# Reviewing a minibinder against PTS sugar transporter subunit IIA

A loop histidine, with an arginine and several hydrophobic side chains nearby, marks the binding site on the target, PTS sugar transporter subunit IIA from Mammaliicoccus. The binder is a 63-residue miniprotein. Every structure and outcome here comes from prediction, and none from a binding experiment.

Target sequence: MIQKFLYNHVLEENMALEQYSSFFSQYCSEHAFNYIEEPITKHQLYQLLIKQLSIKEEPCFEEKLKRQLRYREELSTVVFSDEVAVPHTAQPVGDYSSIAVALVPGGVYWNEQFPNIKLIIMLSPSKYNDNELKTIIDIIVNLIDSDDKISELMNCKDYNSFKNYMIGQYHK

Starting binder: MKRKYRRIRVEAEVETKNGEIRRFSVTVEVAVDDDDDDFDYSYVILEVEFAVLKERHKILKEE

Predicted complex (target, then binder):
């Protein structure tokens, strides 16, 4: 059975800049931001980001997150574009919605079709409240859906530079 | 663990840089449990968002 949804993408007209900045700080925190100049494999990167997302969660969360990330990738690709991947879970796992971000100027080998992923946004939706998840994805993807923005992001070598860049791109 | 999935067809629109409205559709496969008549619409919305925004990105890049 095929279910149909009518979807109209409405960009963030309904969120004021102060709300966006506060929202960003709530869900994308400094301990889960990474600027990685050294070579790193997809596997090593996943281990790093999963541990960062697990900090506020129960001890069993890490294994559940690993499993749900794998299940999701078995369904279809999590690669968004030639340089961007958005690993996310097949089902919600944790008590908190959060993201972990890695900027990798040298690129991460994903596969032969996508050998040079430079922006990785790992998303763990909450079991309890996911109204904000749509907004998180909309904001990030719409801000980074041009190649020029990816190159500019690679200059954001610390969390505050990254956060200020993302806030500065809002509504541009 | 064996996985079942349902197919969801989504119709969407994107406004190009020239102001033209392009309509497109994507098909999304969502994992469900065997006895689940009550799947989580919030998580379906996540997968719909990802698929639609990915296709929108592709359209806007190609012009």
């Amino acid at each position: 059975m095929i279910q149909k949804f009518l979807y109209n993408h409405v960009l963030e007209e309904n969120m004021a800049l102060e709300q966006y900045s506060s929202f960003f700080s709530q869900y994308c925190s400094e301990h889960a931001f990474n600027y990685i100049e050294e070579p790193i494999t997809k596997h090593q990167l996943y281990q790093l980001l999963i541990k960062q997302l697990s900090i506020k969660e129960e001890p069993c969360f890490e294994e559940k997150l690993k499993r749900q990330l794998r299940y999701r990738e078995e369904l279809s690709t999590v690669v968004f574009s030639d340089e961007v991947a958005v690993p996310h879970t097949a089902q919600p796992v944790g008590d908190y919605s959060s993201i972990a971000v890695a900027l990798v100027p040298g690129g991460v080998y994903w596969n032969e079709q996508f050998p040079n992923i430079k922006l990785i946004i790992m998303l763990s939706p909450s079991k309890y409240n996911d109204n904000e998840l749509k907004t998180i994805i909309d904001i990030i993807v719409n801000l980074i859906d041009s190649d020029d923005k990816i190159s500019e992001l690679m200059n954001c070598k610390d969390y505050n530079s990254f956060k200020n860049y993302m806030i500065g791109q809002y509504h541009k | 663990m064996k996985r079942k999935y349902r197919r969801i067809r989504v119709e969407a629109e994107v406004e190009t840089k020239n102001g033209e409205i392009r309509r497109f559709s994507v098909t999304v496969e969502v994992a469900v449990d065997d006895d689940d008549d009550d799947f989580d619409y919030s998580y379906v919305i996540l997968e719909v968002e990802f698929a639609v925004l990915k296709e929108r990105h592709k359209i806007l890049k190609e012009e």

The binder lays its helix across the target's His88 and pairs its first strand with the target's N-terminal segment. Each step alters the parent sequence, meaning the best design so far. Replacements are always in the binder, and the residues they contact always belong to the target.

## Step 1: E11Y/E47Y

Binder Glu11 pairs through its backbone with Phe5 and Tyr7, while Glu47 forms a salt bridge with Arg72 and a hydrogen bond with His88. The replacements leave a much weaker predicted binder, with no reliable placement on the target. Tyrosine lacks the charge that complements Arg72, a plausible cause, although position 11 may also contribute.

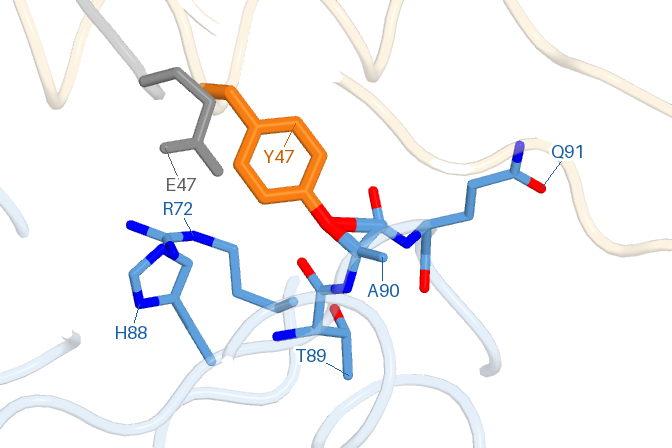
E47Y near target Arg72 and His88, with the old side chain gray, the new one orange and target residues blue. Only one of the repeated predictions is pictured each time, with dashes for its possible hydrogen bonds; the text follows the consensus of the predictions, so the two can differ.

## Step 2: R9H/A12I/F50V/L53W

On the binder's strand, Arg9 pairs with Gln3 and Phe5, and Ala12 grazes Tyr7. On its helix, Phe50 rests against Val78, Phe80, Val86 and His88, and Leu53 against His9, Phe80 and Val141. Relative to the parent sequence, this set makes a far poorer predicted binder, whose position is uncertain. Valine may underfill the hydrophobic patch while tryptophan crowds its edge.

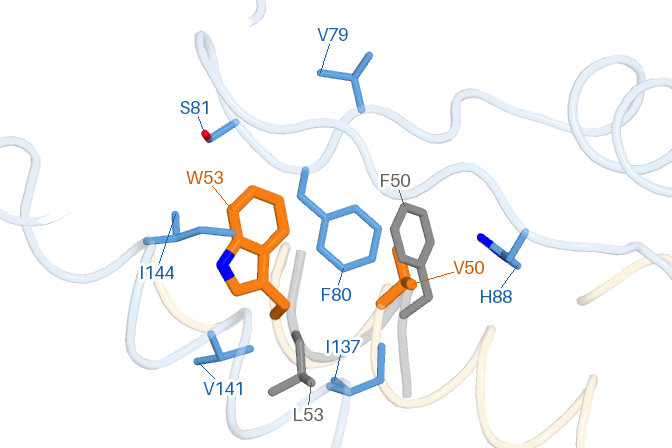
L53W and F50V beside target Phe80, His88 and Val141.

## Step 3: Y43W/L60I

Binder Tyr43 hydrogen-bonds to the loop from Thr89 to Gln91 and also lies against Pro92 and Pro125; Leu60 has no consistent partner. It would seem that the pair lowers predicted affinity, and no dependable complex emerges. Tryptophan is bulkier and lacks the hydroxyl, so it may fit this loop poorly.

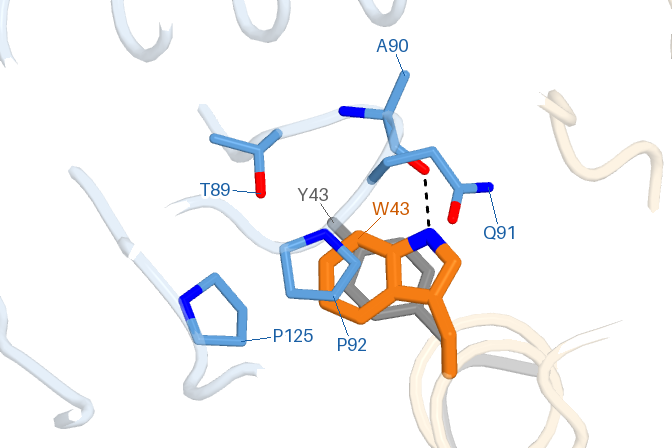
Y43W beside target Thr89 to Pro92 and Pro125.

## Step 4: E11W/E49L/R56Q/H57F

Binder Glu11 joins the strand pairing, Glu49 hydrogen-bonds to Tyr7, Arg56 forms a salt bridge with Asp145, and His57 meets Phe80 and Ser81. The replacements leave a weaker binder in the model, without a trustworthy pose. Losing polar links at both 49 and 56 could account for this.

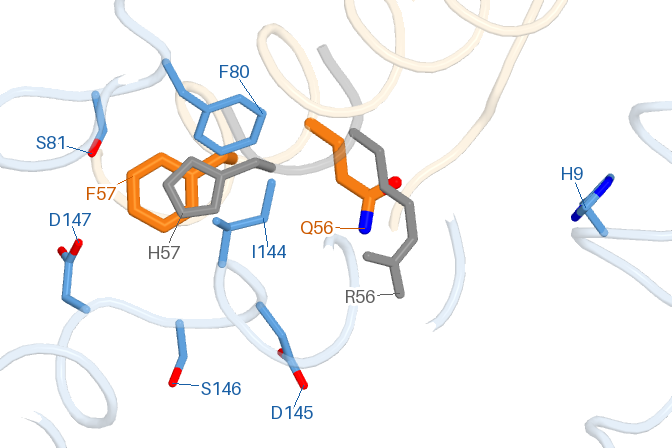
H57F and R56Q near target Phe80, Ser81 and Asp145.

## Step 5: K54R

Binder Lys54 lies against Phe80. Relative to the parent sequence, K54R makes a better predicted binder and is carried forward. Arginine keeps Phe80, reaches Thr77 and hydrogen-bonds to the backbone of Val79. The binder settles differently, with Ala31 meeting Ala90 and His57 bonding to Asp147. Arginine's flat guanidinium group probably suits a spot offering both an aromatic ring and a backbone carbonyl.

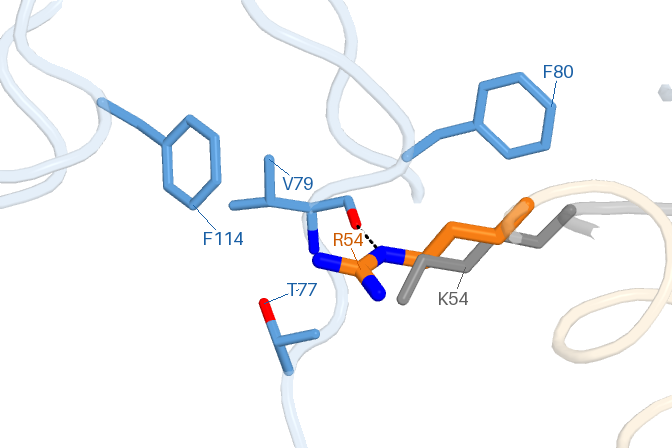
K54R with target Thr77, Val79 and Phe80.

## Step 6: A12W/Y43L

Binder Ala12 brushes Met1 and Gln3, and Tyr43 hydrogen-bonds to Thr89 while covering its loop. These replacements appear to lower predicted affinity. Trp12 finds Tyr7, and Leu43 retains Gln91, Pro92 and Pro125 but cannot bond to Thr89. The binder moves, losing the new Ala90 and Asp147 contacts. Nonpolar contact alone may be insufficient at 43.

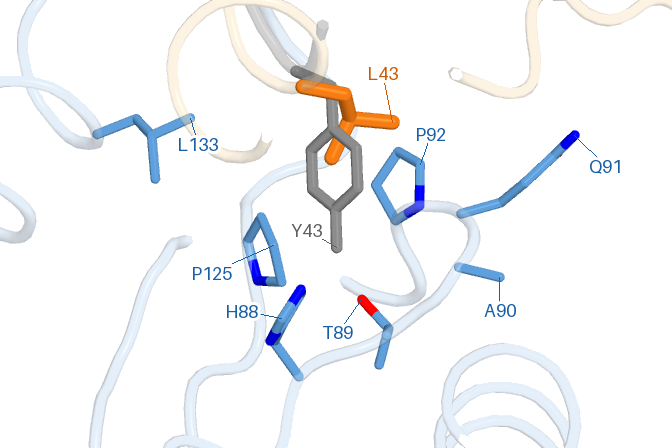
Y43L beside target Thr89, Gln91, Pro92 and Pro125.

## Step 7: I8F/E29L

Binder Ile8 now has no lasting partner, and Glu29 only skims Leu75. The pair leaves a stronger predicted binder and joins the parent sequence. Phe8 meets Gln3 and Phe5, while Leu29 and binder Tyr5 close around Leu75; in the adjusted pose, His57 gives up Ser81 and Asp147. Leucine is a more natural neighbor for Leu75 than a carboxylate, but either replacement could supply the gain.

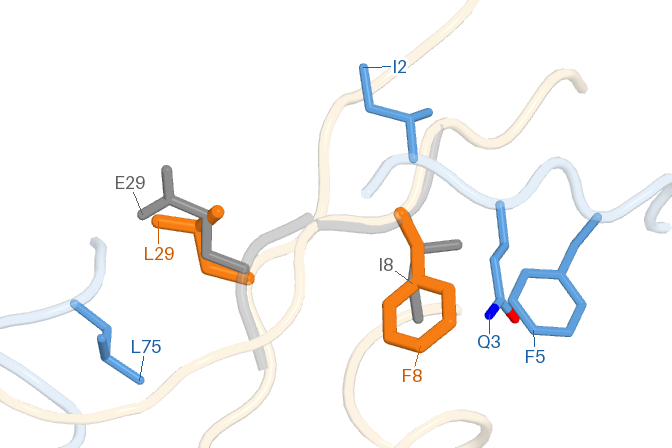
I8F and E29L with target Gln3, Phe5 and Leu75.

## Step 8: R7V/F8L/A31L/Y43F

Binder Arg7 touches Ile2, Phe8 touches Gln3 and Phe5, Ala31 nestles among Tyr71, Ala90 and Gln91, and Tyr43 bonds to Thr89. Against the parent sequence, the set makes a much poorer predicted binder. Val7 adds backbone pairing with Gln3, but Leu8 loses Phe5, Leu31 loses Tyr71, and Phe43 loses Thr89. The missing hydroxyl at 43 and extra bulk at 31 are both plausible causes.

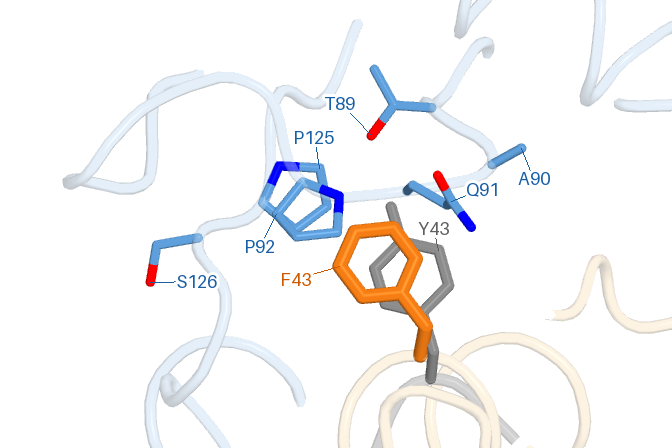
Y43F beside target Thr89 to Pro92 and Pro125.

## Step 9: I45F/L53S

Binder Ile45 grazes Lys134, and Leu53 sits against Phe80 and Val141. Predicted affinity would seem to fall sharply. Phe45 gains Leu133 and Lys134, while Ser53 bonds to Asp138 and keeps Val141 but not Phe80. The binder repositions, and Ala31 and Tyr43 lose links to the Thr89 loop. Serine may be too short here, or the new ring may push the helix aside.

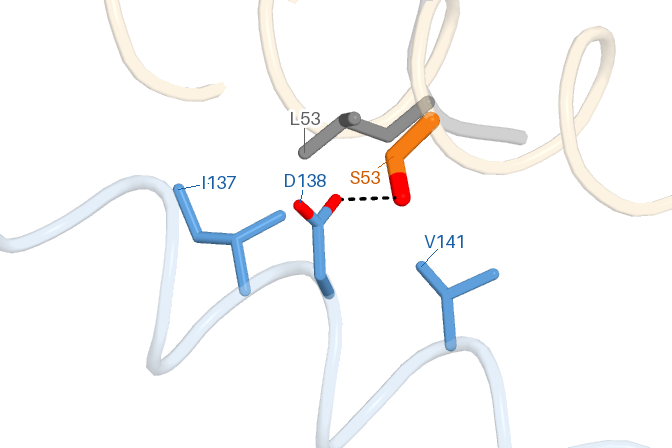
L53S near target Ile137, Asp138 and Val141, with the old binder superimposed on the new pose.

## Step 10: L53Q

Binder Leu53 again starts between Phe80 and Val141. L53Q leaves a binder predicted to be about equally good, and the parent sequence stays. Glutamine keeps both partners, adds Ile137 and hydrogen-bonds to Tyr7, while binder Leu46 loses Leu123. A side chain of moderate length seems to serve here even with a polar tip.

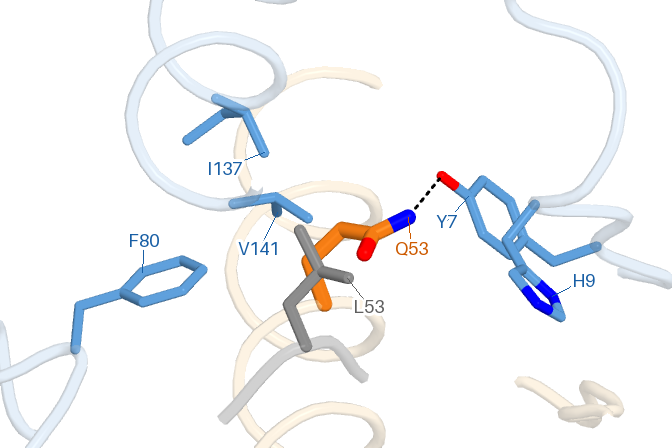
L53Q among target Tyr7, Phe80, Ile137 and Val141.

## Step 11: E11W/E47S/E49L/R54L

Binder Glu11 links to Lys4 and Phe5, Glu47 to Arg72 and His88, Glu49 to Tyr7 and Ile137, and Arg54 to Thr77 and Phe80. Compared with the parent sequence, the result is a far poorer predicted binder that the model cannot place securely. Salt bridges to Lys4 and Arg72 become impossible together, so no single cause stands out.

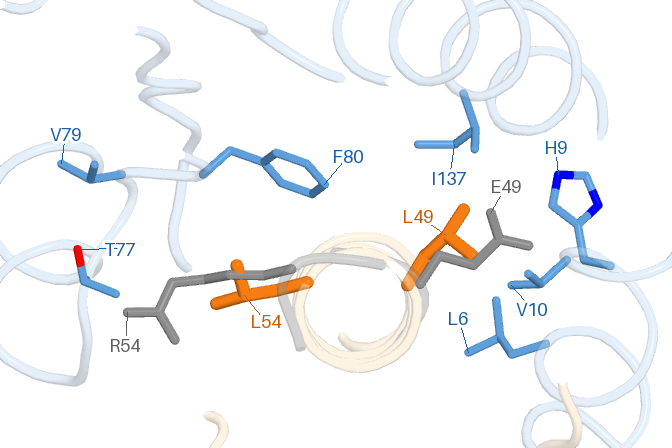
E49L and R54L near target Thr77, Phe80 and Ile137.

## Step 12: L46F

Binder Leu46 contacts Leu123 and Ile137. It would seem that L46F leaves predicted affinity about where it was, and it is not retained. The ring adds His88 and Leu133, but the binder shifts and Tyr43 loses close contact with Thr89 and Gln91. The pocket evidently accepts a ring, with gains perhaps offset next door.

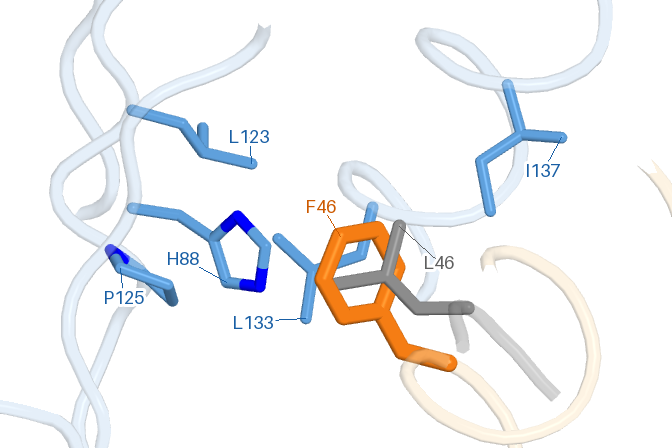
L46F among target His88, Leu123, Leu133 and Ile137.

## Step 13: V10I/E47V

Binder Val10 rests on Phe5, and Glu47 engages Arg72 and His88. The pair leaves a much weaker predicted binder with no credible pose. V10I is chemically mild, so suspicion falls on valine at 47, which offers neither charge nor side-chain hydrogen bonding.

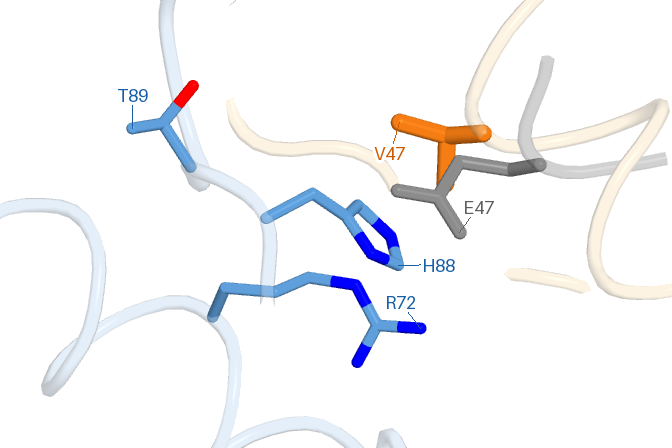
E47V near target Arg72, His88 and Thr89.

## Step 14: R9L/A31Y/V32S/R54V

Binder Arg9 pairs with Gln3 and Phe5, Ala31 meets Tyr71, Ala90 and Gln91, the Val32 backbone bonds to Gln91, and Arg54 covers Thr77 and Phe80. Relative to the parent sequence, this makes a far poorer predicted binder. Leu9 and Tyr31 keep their partners, but Ser32 loses its bond, Val54 loses Thr77, and binder Lys4 releases Tyr71. Crowding at 31 and shortened reach at 54 may both count.

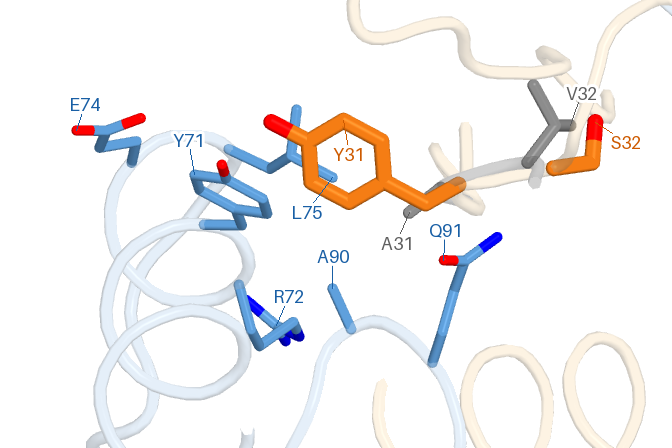
A31Y and V32S near target Tyr71, Ala90 and Gln91.

## Step 15: R9L/Y43Q/L46F/V48I

Binder Arg9 pairs with Gln3 and Phe5, Tyr43 bonds to Thr89, Leu46 contacts Leu123 and Ile137, and Val48 touches Tyr7. The set appears to raise predicted affinity and becomes the parent sequence. Gln43 hydrogen-bonds to the backbone of Thr89 and Ala90, and Phe46 spans His88, Leu123, Lys134 and Ile137. Leu9 and Ile48 make no lasting contacts, while binder Glu49 gains Lys134.

Because L46F alone is neutral, the gain likely needs its companions. Glutamine may preserve the loop hydrogen bonding while leaving more room for the new ring.

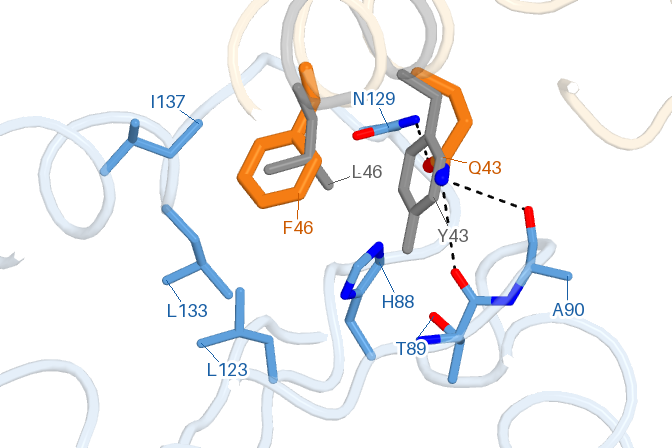
Y43Q and L46F with target His88, Thr89, Ala90, Leu123 and Ile137.

## Step 16: L29I/Q43E/E47Q/E49Q

Binder Leu29 touches Leu75, Gln43 bonds to the loop backbone, and Glu47 and Glu49 form salt bridges with Arg72 and Lys134 respectively. The replacements leave a much weaker predicted binder. In a displaced pose, Glu43 takes over Arg72 and His88, which Gln47 hardly reaches. Ile29 loses Leu75, and Gln49 turns to Tyr7 and Ile137. Moving the charge one helical turn may pull the interface out of register.

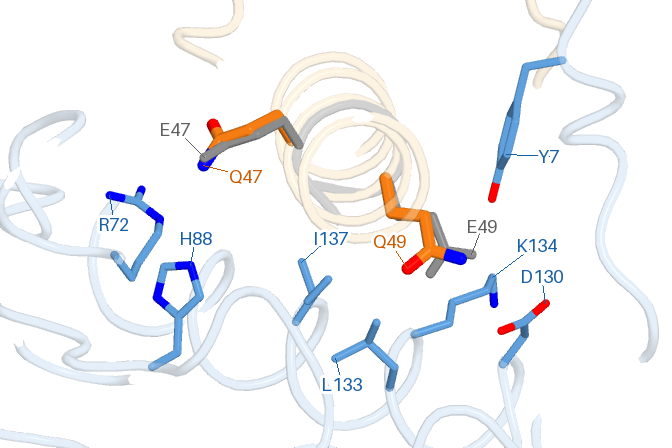
E49Q and E47Q near target Arg72, His88 and Lys134, with the old binder superimposed on the new pose.

## Step 17: E47D/R54K

Binder Glu47 holds Arg72 and His88, and Arg54 contacts Thr77, Phe80 and the Val79 backbone. Relative to the parent sequence, the pair makes a far poorer predicted binder, with no reliable docking. Both charges are preserved, suggesting that reach and shape matter at one or both positions.

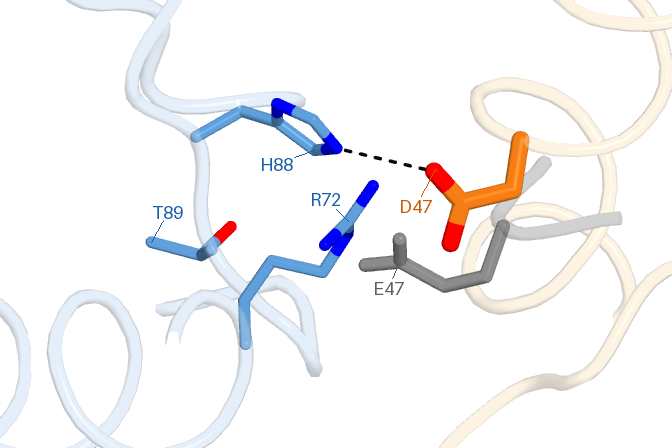
E47D near target Arg72, His88 and Thr89.

## Step 18: D40E/R54K/H57L/K61Y

Binder Asp40 and Lys61 lack regular partners, Arg54 engages Thr77, Val79 and Phe80, and His57 touches Ile144. Predicted affinity would seem to drop steeply. Lys54 keeps only Phe80, Leu57 adds Phe80, and Glu40 and Tyr61 merely brush the target. Binder Gln43 and Glu49 lose their Ala90 and Lys134 contacts. Reversing step 5 probably explains part of the decline.

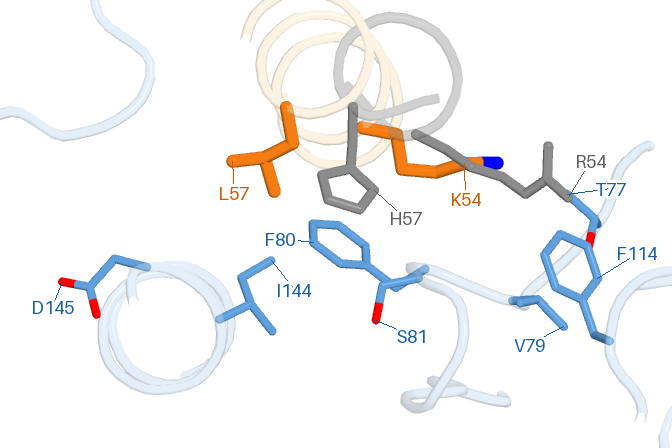
R54K and H57L near target Thr77, Val79, Phe80 and Ile144.

## Step 19: A31S/S42Y

Binder Ala31 sits among Tyr71, Ala90 and Gln91, while Ser42 skims Asn129 to Asn131. The pair leaves an essentially equivalent predicted binder and is not carried forward. Ser31 keeps Ala90 and bonds through its backbone to Gln91 but loses Tyr71; Tyr42 lies against Asp130 and Asn131. A small residue seems acceptable at 31, and the added contact at 42 brings no evident net benefit.

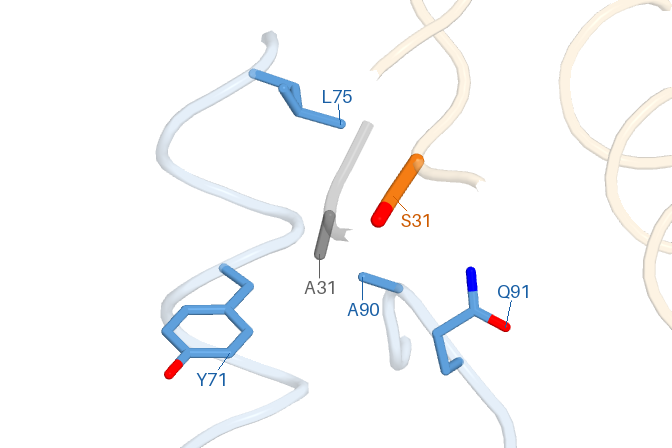
A31S near target Tyr71, Ala90 and Gln91.

## The resulting design

The best design comes from step 15 and carries I8F/R9L/E29L/Y43Q/L46F/V48I/K54R. It is predicted to bind far better than the start, with a confidently modelled interface.

Final binder: MKRKYRRFLVEAEVETKNGEIRRFSVTVLVAVDDDDDDFDYSQVIFEIEFAVLRERHKILKEE

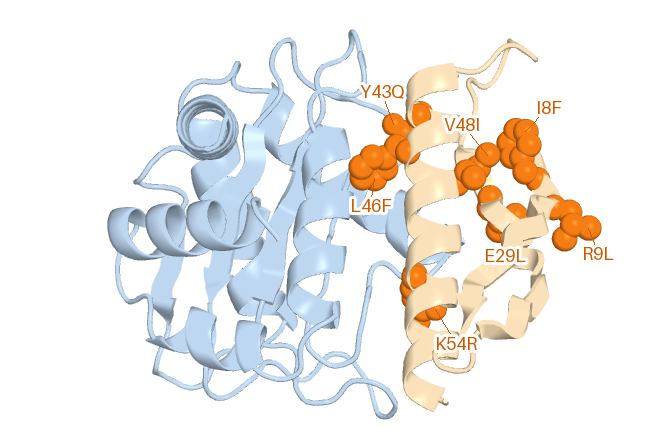
The final complex, with the target pale blue, the binder pale orange and side chains that differ from the start as orange spheres.

## What the target wants

The predictions favor a binder helix that surrounds target His88, with Phe46 toward Leu123 and Ile137, Phe50 against Val78, Phe80 and Val86, and Glu47 bridging to Arg72. Every design that changes Glu47 fares far worse, although it is never changed alone. Arginine at 54 has the most direct support, outperforming lysine as a single replacement.

At binder position 43, the predictions favor a neutral hydrogen-bond donor for the Thr89 loop, namely tyrosine or, alongside Phe46, glutamine. Position 53 accepts leucine or glutamine, and Glu49 complements target Lys134. On the strands, Leu29 and Tyr5 cover target Leu75, and position 31 seems best kept small. The initial pairing with the target's N-terminus is absent from the final interface.

The modelled results argue against shortening or neutralizing Glu47, replacing Arg54, adding bulk at 31, or putting a hydrophobic or acidic residue in place of the donor at 43. These cautions rest mostly on combined replacements, so each remains an inference.